# Mutations in a nanobody designed against a Hyphomicrobiales adenylate cyclase

Target, adenylate cyclase from Hyphomicrobiales: MPFEIERKFLVAGDGWRVDADSGSIIRQAYLANTGKMSLRIRTRDSRATLTMKSAGMGISRLEFEYDIPLDHATALMELREGSIIEKRRHLLPWYGLTWEIDVFQGENDGLVVAEIELPHEDHGFPLPSWIGAEISGDPRYSNASLCKRPFSRWGEAPAGERVADPEM

Starting nanobody, numbered sequentially along the chain: QVQLVESGGGLVQAGGSLRLSCAASGSTFSRYDFGWYRQAPGKERELVAAIDTGGSPDYYADSVKGRFTISRDNAKNTVYLQMNSLKPEDTAVYYCAAFPRLSTPTYWGQGTQVTVSS

The two are predicted to dock like this:
Amino acid sequence: MPFEIERKFLVAGDGWRVDADSGSIIRQAYLANTGKMSLRIRTRDSRATLTMKSAGMGISRLEFEYDIPLDHATALMELREGSIIEKRRHLLPWYGLTWEIDVFQGENDGLVVAEIELPHEDHGFPLPSWIGAEISGDPRYSNASLCKRPFSRWGEAPAGERVADPEM
Amino acid sequence: QVQLVESGGGLVQAGGSLRLSCAASGSTFSRYDFGWYRQAPGKERELVAAIDTGGSPDYYADSVKGRFTISRDNAKNTVYLQMNSLKPEDTAVYYCAAFPRLSTPTYWGQGTQVTVSS
């Protein structure tokens, strides 16, 4: 398997909507996310998958992905740890590449992220006017992290502590 | 659907100039973004310059900034690449590509050889 190379950005405008598709609904959650492995449930439209990945750092990871019945996925979602990621993913063709633009909903409402997969690290492409800050290296935006600390909670203190309001 | 024909390639001495043309036919030219790509032997095809439907250049590779200029003429259904201050490393087959905004197919020309002699 080749490396998956992607860059990830915040979205700073809505100009992408003119040419993007209508999108598909993704719901996903983690049943387990330990120091050894993660176990993820995802539904997308009428399809559901169960994914197991080895934990770790480095180039290769064990990954097993299985189609499961949609009603099984719905039931398993109730056994989740953390929150459900809800988002609509739109696809936008772009100079022979494809933007994946995720409009988050629910506990991550207000978050819009664009990802683009590249054939190699040095592949050049135009940046659209609606692209904001690059977040490729910010782990807070990963699905696993958002399940633990949703975007709606980023303005709050860690558990057991209240953030003082800076006004006044 | 669009057909693309490149022209203007050839042999040129280092420091010289060439102007590549990409004539488009068979479709609505004004609705495509365009790019010029190049591929040297043993190398991956790389995007050199790109221009949007409004005629604004929106990409130049670092290796060609300040030397190459992409433009388009909607009345002539033609995209151009003006290449100045050519270097031997610019030697490659140059391809014109058309990108529809609402679909995935990329349309490619057959390519034109540019050779820069030292």
């Amino acid at each position: 398997m080749p490396f998956e190379i992607e860059r990830k950005f915040l979205v700073a405008g809505d100009g992408w909507r003119v040419d993007a598709d209508s999108g598909s609904i993704i719901r996903q959650a983690y049943l387990a996310n330990t120091g050894k492995m993660s176990l993820r449930i995802r539904t997308r439209d009428s399809r559901a998958t169960l994914t197991m990945k080895s934990a770790g750092m480095g180039i290769s990871r064990l990954e097993f992905e299985y189609d499961i019945p949609l009603d099984h996925a719905t039931a398993l979602m109730e056994l989740r740890e953390g929150s459900i990621i809800e988002k609509r993913r739109h696809l936008l063709p772009w100079y022979g590449l494809t933007w994946e633009i995720d409009v988050f909903q629910g506990e991550n409402d207000g978050l819009v992220v664009a990802e683009i997969e590249l054939p190699h690290e040095d592949h050049g492409f135009p940046l659209p006017s609606w692209i904001g800050a690059e977040i490729s290296g910010d782990p807070r935006y990963s699905n696993a992290s958002l399940c633990k600390r949703p975007f709606s909670r980023w303005g709050e203190a860690p558990a057991g502590e209240r953030v003082a309001d800076p006004e006044m | 659907q669009v057909q693309l024909v490149e022209s203007g390639g050839g042999l040129v001495q280092a420091g010289g100039s060439l102007r590549l043309s990409c004539a488009a036919s068979g479709s609505t030219f004004s609705r495509y973004d365009f790019g010029w790509y190049r591929q040297a032997p043993g190398k991956e095809r790389e995007l050199v310059a790109a221009i949007d439907t409004g005629g604004s250049p929106d990409y130049y590779a670092d290796s060609v900034k300040g030397r190459f200029t992409i433009s388009r003429d909607n009345a002539k259904n033609t995209v151009y690449l003006q290449m100045n201050s050519l270097k031997p490393e610019d030697t490659a087959v140059y391809y014109c590509a058309a990108f529809p905004r609402l679909s995935t197919p990329t349309y490619w020309g057959q390519g034109t050889q540019v050779t820069v002699s030292s």

All structures and outcomes described here are computed predictions, and none has been measured experimentally.

## Trial 1: P100R and L102Y

The P100R and L102Y substitutions greatly reduce predicted affinity relative to the starting design, which is the first reference. Both lie in the binder's CDR3, where Pro100 has no stable target contact and Leu102 rests against Asp19 in a target helix. The variant cannot be placed on the target with confidence. Removing proline frees the loop backbone and tyrosine adds bulk beside Asp19, so either could be responsible. Neither is kept.

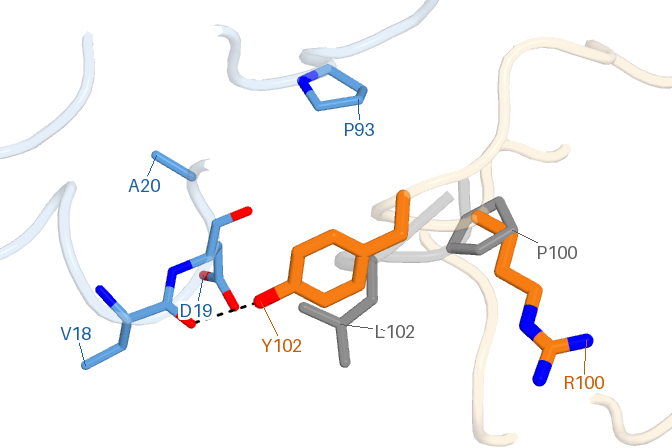
Binder mutations P100R and L102Y near target Val18, Asp19, Ala20 and Pro93, with old side chains in gray, new ones in orange and target residues in blue. Each close-up shows one of several predicted models, with close polar atoms joined by dashes; only those that persist from model to model count as bonds in the text.

## Trial 2: D33Q and R101L

Predicted affinity after D33Q and R101L is reduced. In the binder's CDR1, Gln33 keeps the packing of Asp33 against target Tyr95 and adds a hydrogen bond to that residue's backbone. In CDR3, Arg101 packs against target Asp19 and forms a salt bridge with it, whereas Leu101 only grazes target Pro93.

Elsewhere, binder Asp52 gains a backbone hydrogen bond to Tyr95, binder Asp58 gains packing against the same residue, and binder Tyr59 loses contact with target Gly124. The lost salt bridge plausibly outweighs the gains around Tyr95, although the two mutations are not separated. The reference stands.

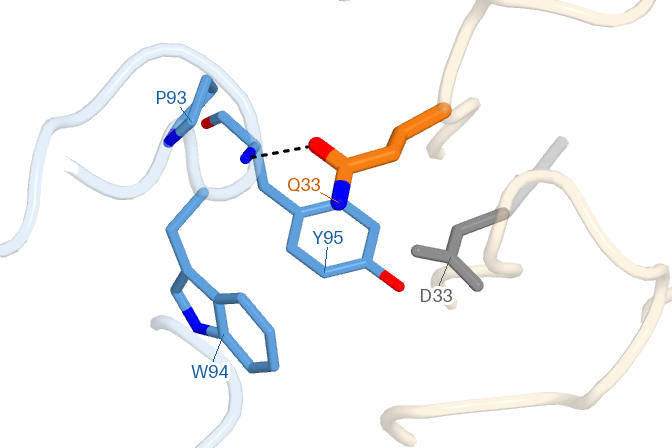
Binder mutation D33Q with target Pro93, Trp94 and Tyr95.

## Trial 3: P100R and L102P

When P100R and L102P are applied, binding is expected to weaken sharply. No reliable complex is predicted. Proline at binder position 102 removes the leucine side chain that meets target Asp19 and restricts the CDR3 backbone. P100R is shared with trial 1, which makes it a suspect, but position 102 changes in both cases. The pair is discarded.

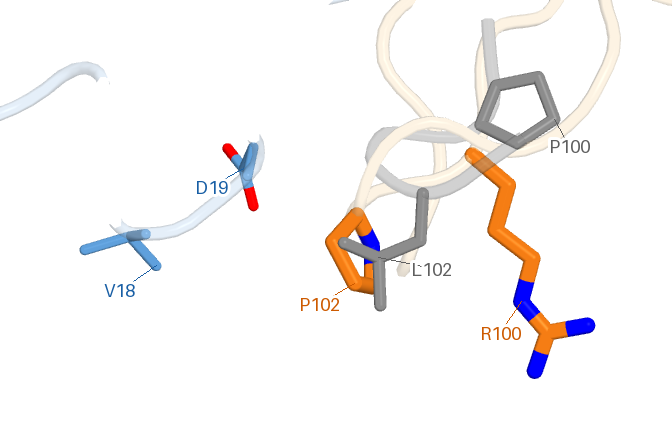
Binder mutations L102P and P100R with target Val18 and Asp19.

## Trial 4: Y59W

The binder with Y59W is predicted to underperform the reference. Tyr59, in the binder's CDR2, lies against the target loop formed by Gly124, Phe125 and Pro126. Trp59 touches the same residues, and binder Tyr37 gains a hydrogen bond to the backbone of target Tyr95. These contacts do not explain the decline, though the larger indole ring may fit the loop less well. Tyr59 is retained.

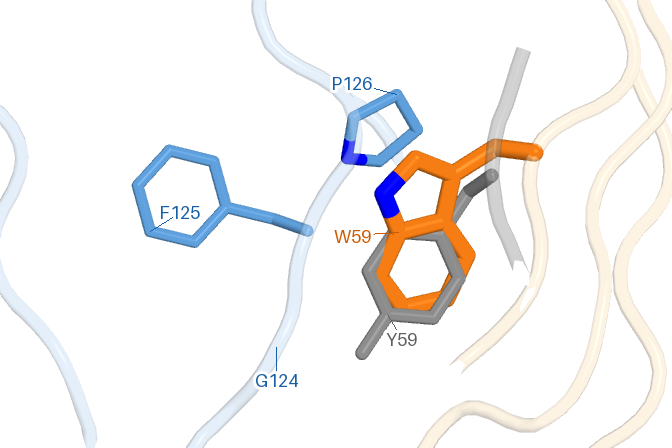
Binder mutation Y59W with target Gly124, Phe125 and Pro126.

## Trial 5: Y59R

The Y59R substitution strongly reduces predicted affinity for the target. It replaces the flat ring that covers target Gly124 to Pro126 with a flexible, charged chain, and the resulting binding mode is uncertain. This largely nonpolar stretch has no acidic side chain to pair with arginine, which probably makes the exchange unfavorable. The starting design remains the reference.

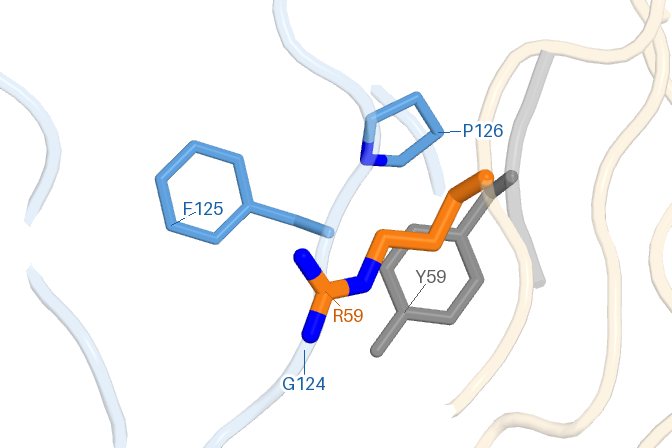
Binder mutation Y59R with target Gly124, Phe125 and Pro126.

## Trial 6: T53R and P100D

Modelled affinity after T53R and P100D is improved. Neither original residue holds a lasting contact with the target. Arg53 now extends from the binder's CDR2 to form a salt bridge with target Asp19, while Asp100 in CDR3 merely brushes target Pro93. Binder Arg101 also gains packing against Trp94, in a target strand.

The new salt bridge is the most evident explanation, since arginine supplies reach and charge that threonine lacks. Asp100 may also contribute by altering the shape of CDR3. Both mutations are carried into the new reference.

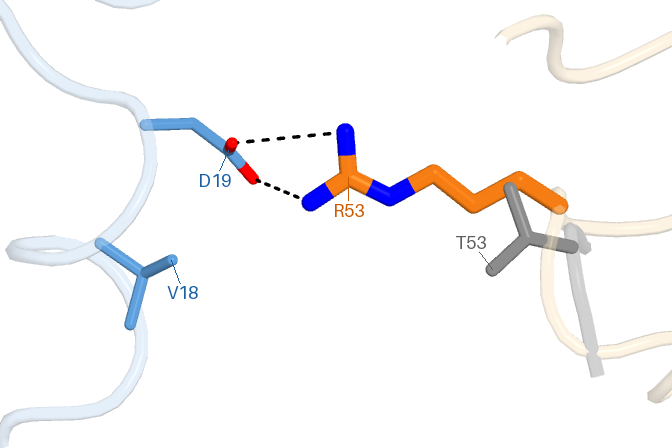
Binder mutation T53R with target Val18 and Asp19.

## Trial 7: Y59W

With Y59W applied to the updated reference, binding is expected to weaken substantially. Binder Trp59 again preserves the contacts of Tyr59 with target Gly124, Phe125 and Pro126, but the Tyr37 hydrogen bond of trial 4 is not gained. The contacts leave the size of the loss unexplained. Tryptophan is now disfavored in two backgrounds, and it is not adopted.

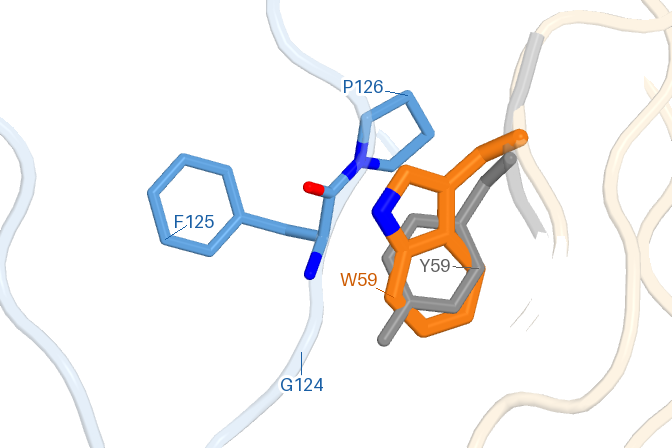
Binder mutation Y59W in trial 7, with target Gly124, Phe125 and Pro126.

## Trial 8: R53L and R101M

The binder with R53L and R101M falls far below the reference in predicted affinity. In the reference, both arginines form salt bridges with target Asp19, and Arg101 also packs against Asp19 and Trp94. Leucine and methionine offer nonpolar surface but cannot pair with a carboxylate, and the variant has no dependable placement on the target. The result suggests that charge pairing at Asp19 helps anchor the binder, without showing which arginine matters more. Both arginines stay.

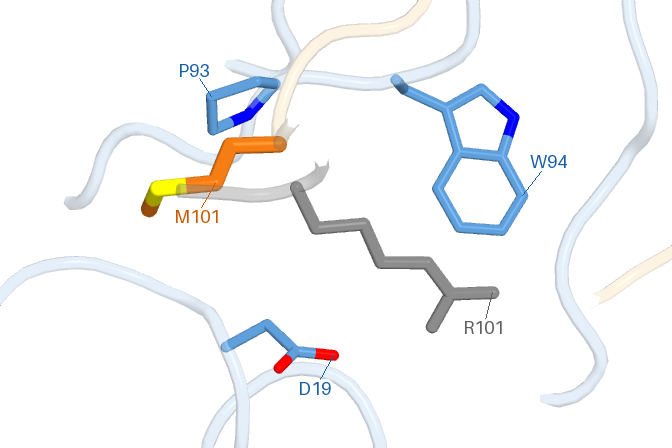
Binder mutation R101M with target Asp19, Pro93 and Trp94, with the variant superimposed on the earlier design's binding position.

## Trial 9: R53K

The R53K substitution markedly lowers predicted affinity for the target. Although binder Lys53 keeps the positive charge, it loses the salt bridge to target Asp19 and makes no persistent contact in its place. Arginine reaches slightly farther, and its planar guanidinium group can engage both oxygens of a carboxylate. This single change supports a role for Arg53 itself and suggests that geometry matters as well as charge. The reference is unchanged.

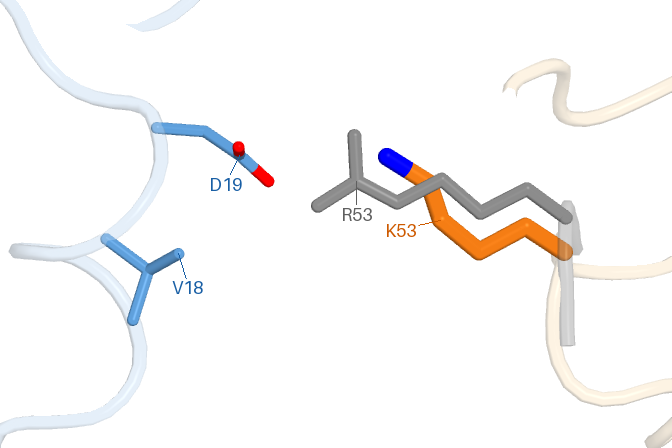
Binder mutation R53K with target Val18 and Asp19.

## Trial 10: R101A and S103Y

Computed affinity after R101A and S103Y is reduced. In the binder's CDR3, Ala101 gives up the contacts of Arg101 with target Asp19 and Trp94. Ser103 only skims target Pro93, whereas Tyr103 packs against Trp94 and Tyr95 and forms a backbone-to-backbone hydrogen bond with Tyr95.

The binder also shifts on the target. Its framework gains a hydrogen bond from Tyr37 to the Tyr95 backbone, along with packing of Leu47 against Tyr95 and of Glu44 against target Pro119. Binder Asp33 and Ala50 leave Tyr95, and Arg53 loses its salt bridge to Asp19. The new aromatic packing apparently does not make up for what is lost, and neither mutation is kept.

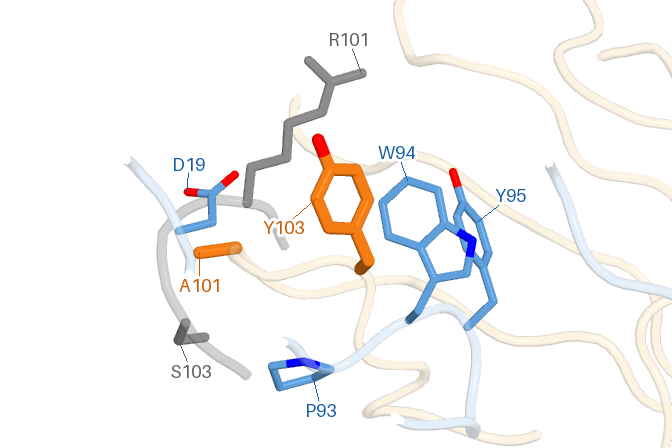
Binder mutations S103Y and R101A with target Asp19, Pro93, Trp94 and Tyr95, with the old binder superimposed on the new binding position.

## Trial 11: D33W and F34G

When D33W and F34G are applied, contact with the target is predicted to weaken severely. In the reference CDR1, Asp33 sits against target Tyr95 and Phe34 makes only marginal contact with it. The variant yields no trustworthy complex. Tryptophan may crowd Tyr95, while glycine removes a large side chain at a position that usually supports the nanobody fold. Their effects cannot be distinguished, and both are dropped.

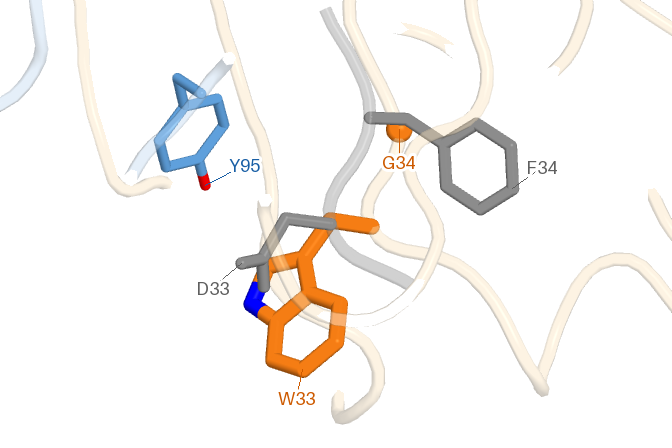
Binder mutations D33W and F34G with target Tyr95.

## Trial 12: L102R

The binder with L102R is predicted to outbind the reference. In this background, Leu102 of CDR3 makes only glancing contact with target Asp19 and Pro93. Arg102 forms a salt bridge with Asp19 and a hydrogen bond to the backbone of target Val18. A long, positively charged hydrogen-bond donor appears to suit this helix better than a nonpolar side chain, because it can engage both the carboxylate and the neighboring backbone. L102R joins T53R and P100D in the reference.

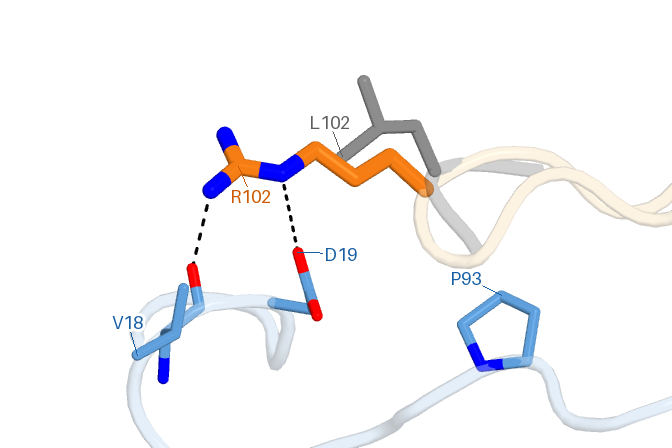
Binder mutation L102R with target Val18, Asp19 and Pro93.

## Trial 13: Y59V

The Y59V substitution greatly diminishes predicted affinity for the target. The binder's orientation becomes uncertain, so no new contacts can be assigned. Valine is nonpolar but short and branched, and it probably cannot cover target Gly124 to Pro126 as the tyrosine ring does. Together with the tryptophan and arginine results, this points to a need for a particular shape at binder position 59. The mutation is not retained.

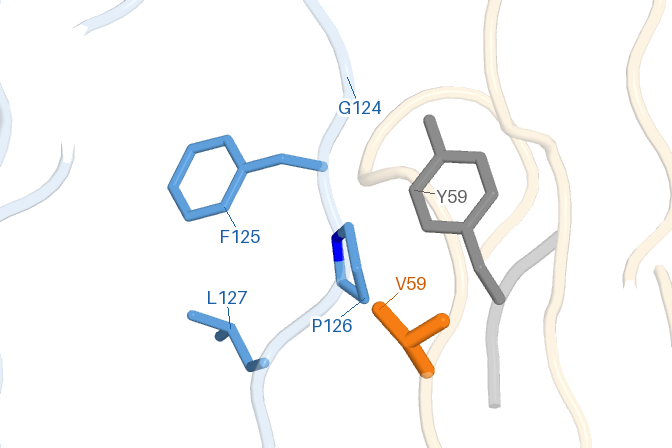
Binder mutation Y59V with target Gly124, Phe125, Pro126 and Leu127.

## Trial 14: D33S and Y59F

Predicted affinity after D33S and Y59F is sharply reduced. Serine shortens and neutralizes the binder side chain that meets target Tyr95. Phenylalanine keeps the ring that faces target Gly124 to Pro126 but removes its hydroxyl. Despite these modest changes, no well-supported complex emerges. The Tyr59 hydroxyl has no identified hydrogen bond to the target, and the loss cannot be assigned to it while Asp33 also changes. The reference stands.

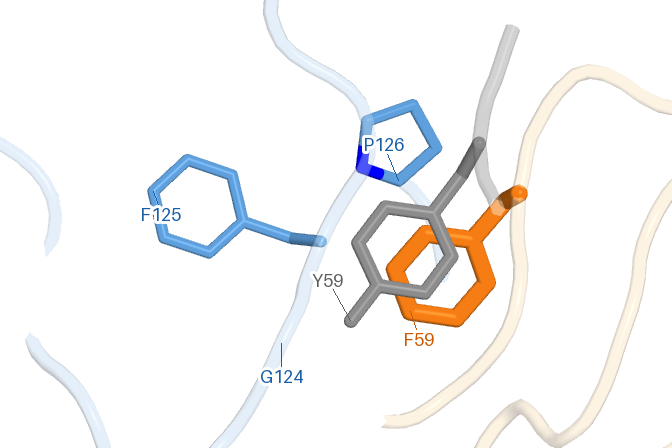
Binder mutation Y59F with target Gly124, Phe125 and Pro126.

## Trial 15: F99M

When F99M is applied, binding is expected to weaken greatly. Phe99, in the binder's CDR3, lies against Tyr95 and Gly96 in a target loop. With methionine, the binder can no longer be positioned reliably. Both residues are hydrophobic, so the likely difference is the rigid, flat ring, which can settle against a tyrosine and the exposed backbone of a glycine. Phe99 stays.

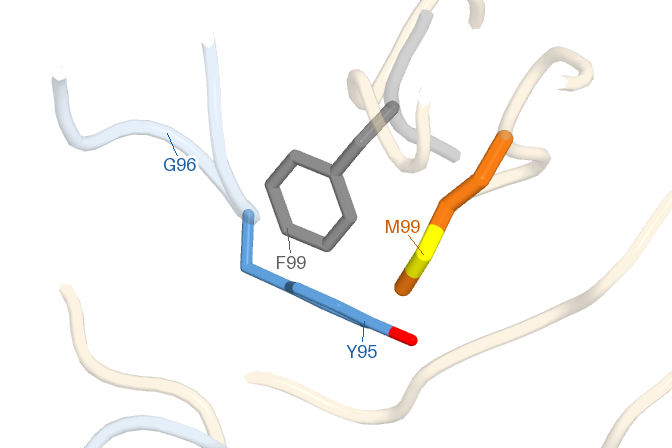
Binder mutation F99M with target Tyr95 and Gly96.

## Trial 16: P105K

The binder with P105K surpasses the reference in predicted affinity. Neither proline nor lysine at this CDR3 position makes a sustained contact with the target, so the contacts do not account for the gain. Greater backbone freedom or the added positive charge could act indirectly, but both ideas are speculative. P105K is carried forward.

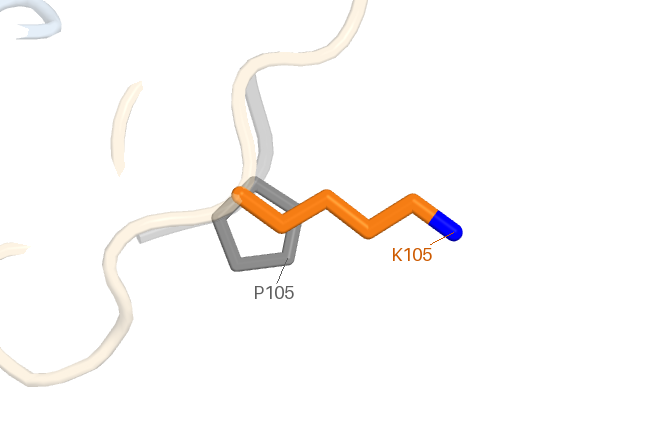
Binder mutation P105K, with no target residue near enough to be drawn.

## Trial 17: R102I

The R102I substitution strongly reduces predicted affinity for the target. Binder Ile102 loses both the salt bridge to target Asp19 and the hydrogen bond to the Val18 backbone, and it finds no stable partner. Binder Thr104 gains packing against target Pro93, which apparently does not compensate. As in trial 12, this position seems to favor a charged donor over an aliphatic side chain. Arg102 is retained.

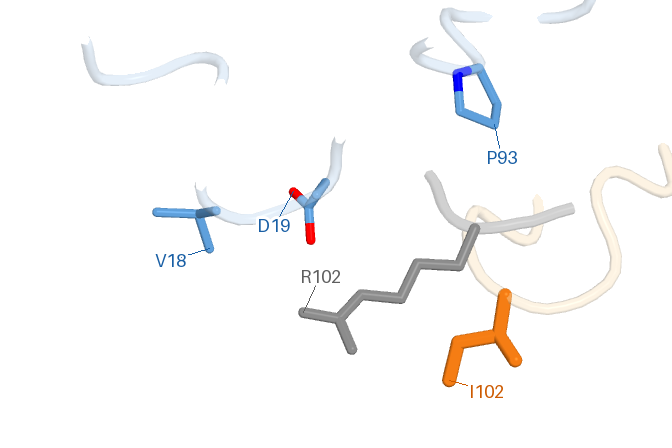
Binder mutation R102I with target Val18, Asp19 and Pro93.

## Final design and what the target favors

The best design is the reference established in trial 16, carrying T53R, P100D, L102R and P105K. Its predicted affinity is far higher than that of the starting design, and its interface is modelled with confidence.

Final sequence: QVQLVESGGGLVQAGGSLRLSCAASGSTFSRYDFGWYRQAPGKERELVAAIDRGGSPDYYADSVKGRFTISRDNAKNTVYLQMNSLKPEDTAVYYCAAFDRRSTKTYWGQGTQVTVSS

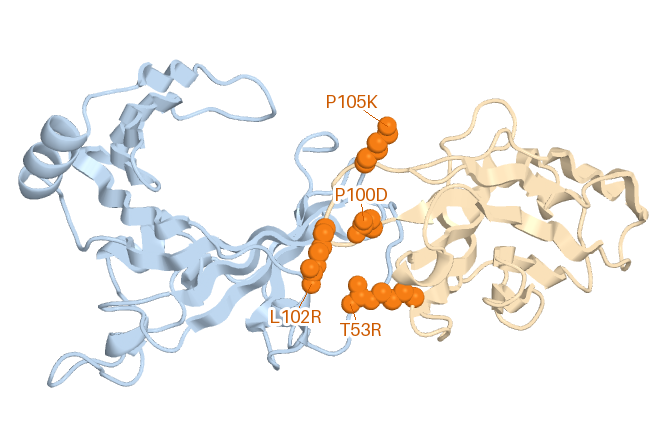
The whole final complex, with the target in pale blue, the binder in pale orange and the side chains that differ from the start as orange spheres.

At the target helix, the predictions favor arginines at binder positions 53, 101 and 102, all paired with Asp19. Arg101 also packs against target Trp94, and Arg102 hydrogen-bonds to the Val18 backbone. Single mutations support arginine at 53 and 102, whereas the evidence at 101 comes from paired changes.

Around target Tyr95, the predictions favor the aromatic ring of binder Phe99, which also covers Gly96, with the small Asp33 and Ala50 packed alongside. Binder Asp58 hydrogen-bonds to Tyr95 and touches target Pro126, although neither it nor Ala50 is varied. At the target's Gly124 to Pro126 loop, tyrosine is the preferred residue at binder position 59. Asp100 and Lys105 belong to the favored design but have no clear direct role.

The predictions argue against replacing the arginines with nonpolar residues, using lysine at 53 or methionine at 99, and putting tryptophan, arginine or valine at 59. They also disfavor both combinations containing P100R, and new contacts around Tyr95 that come at the cost of charge pairing with Asp19.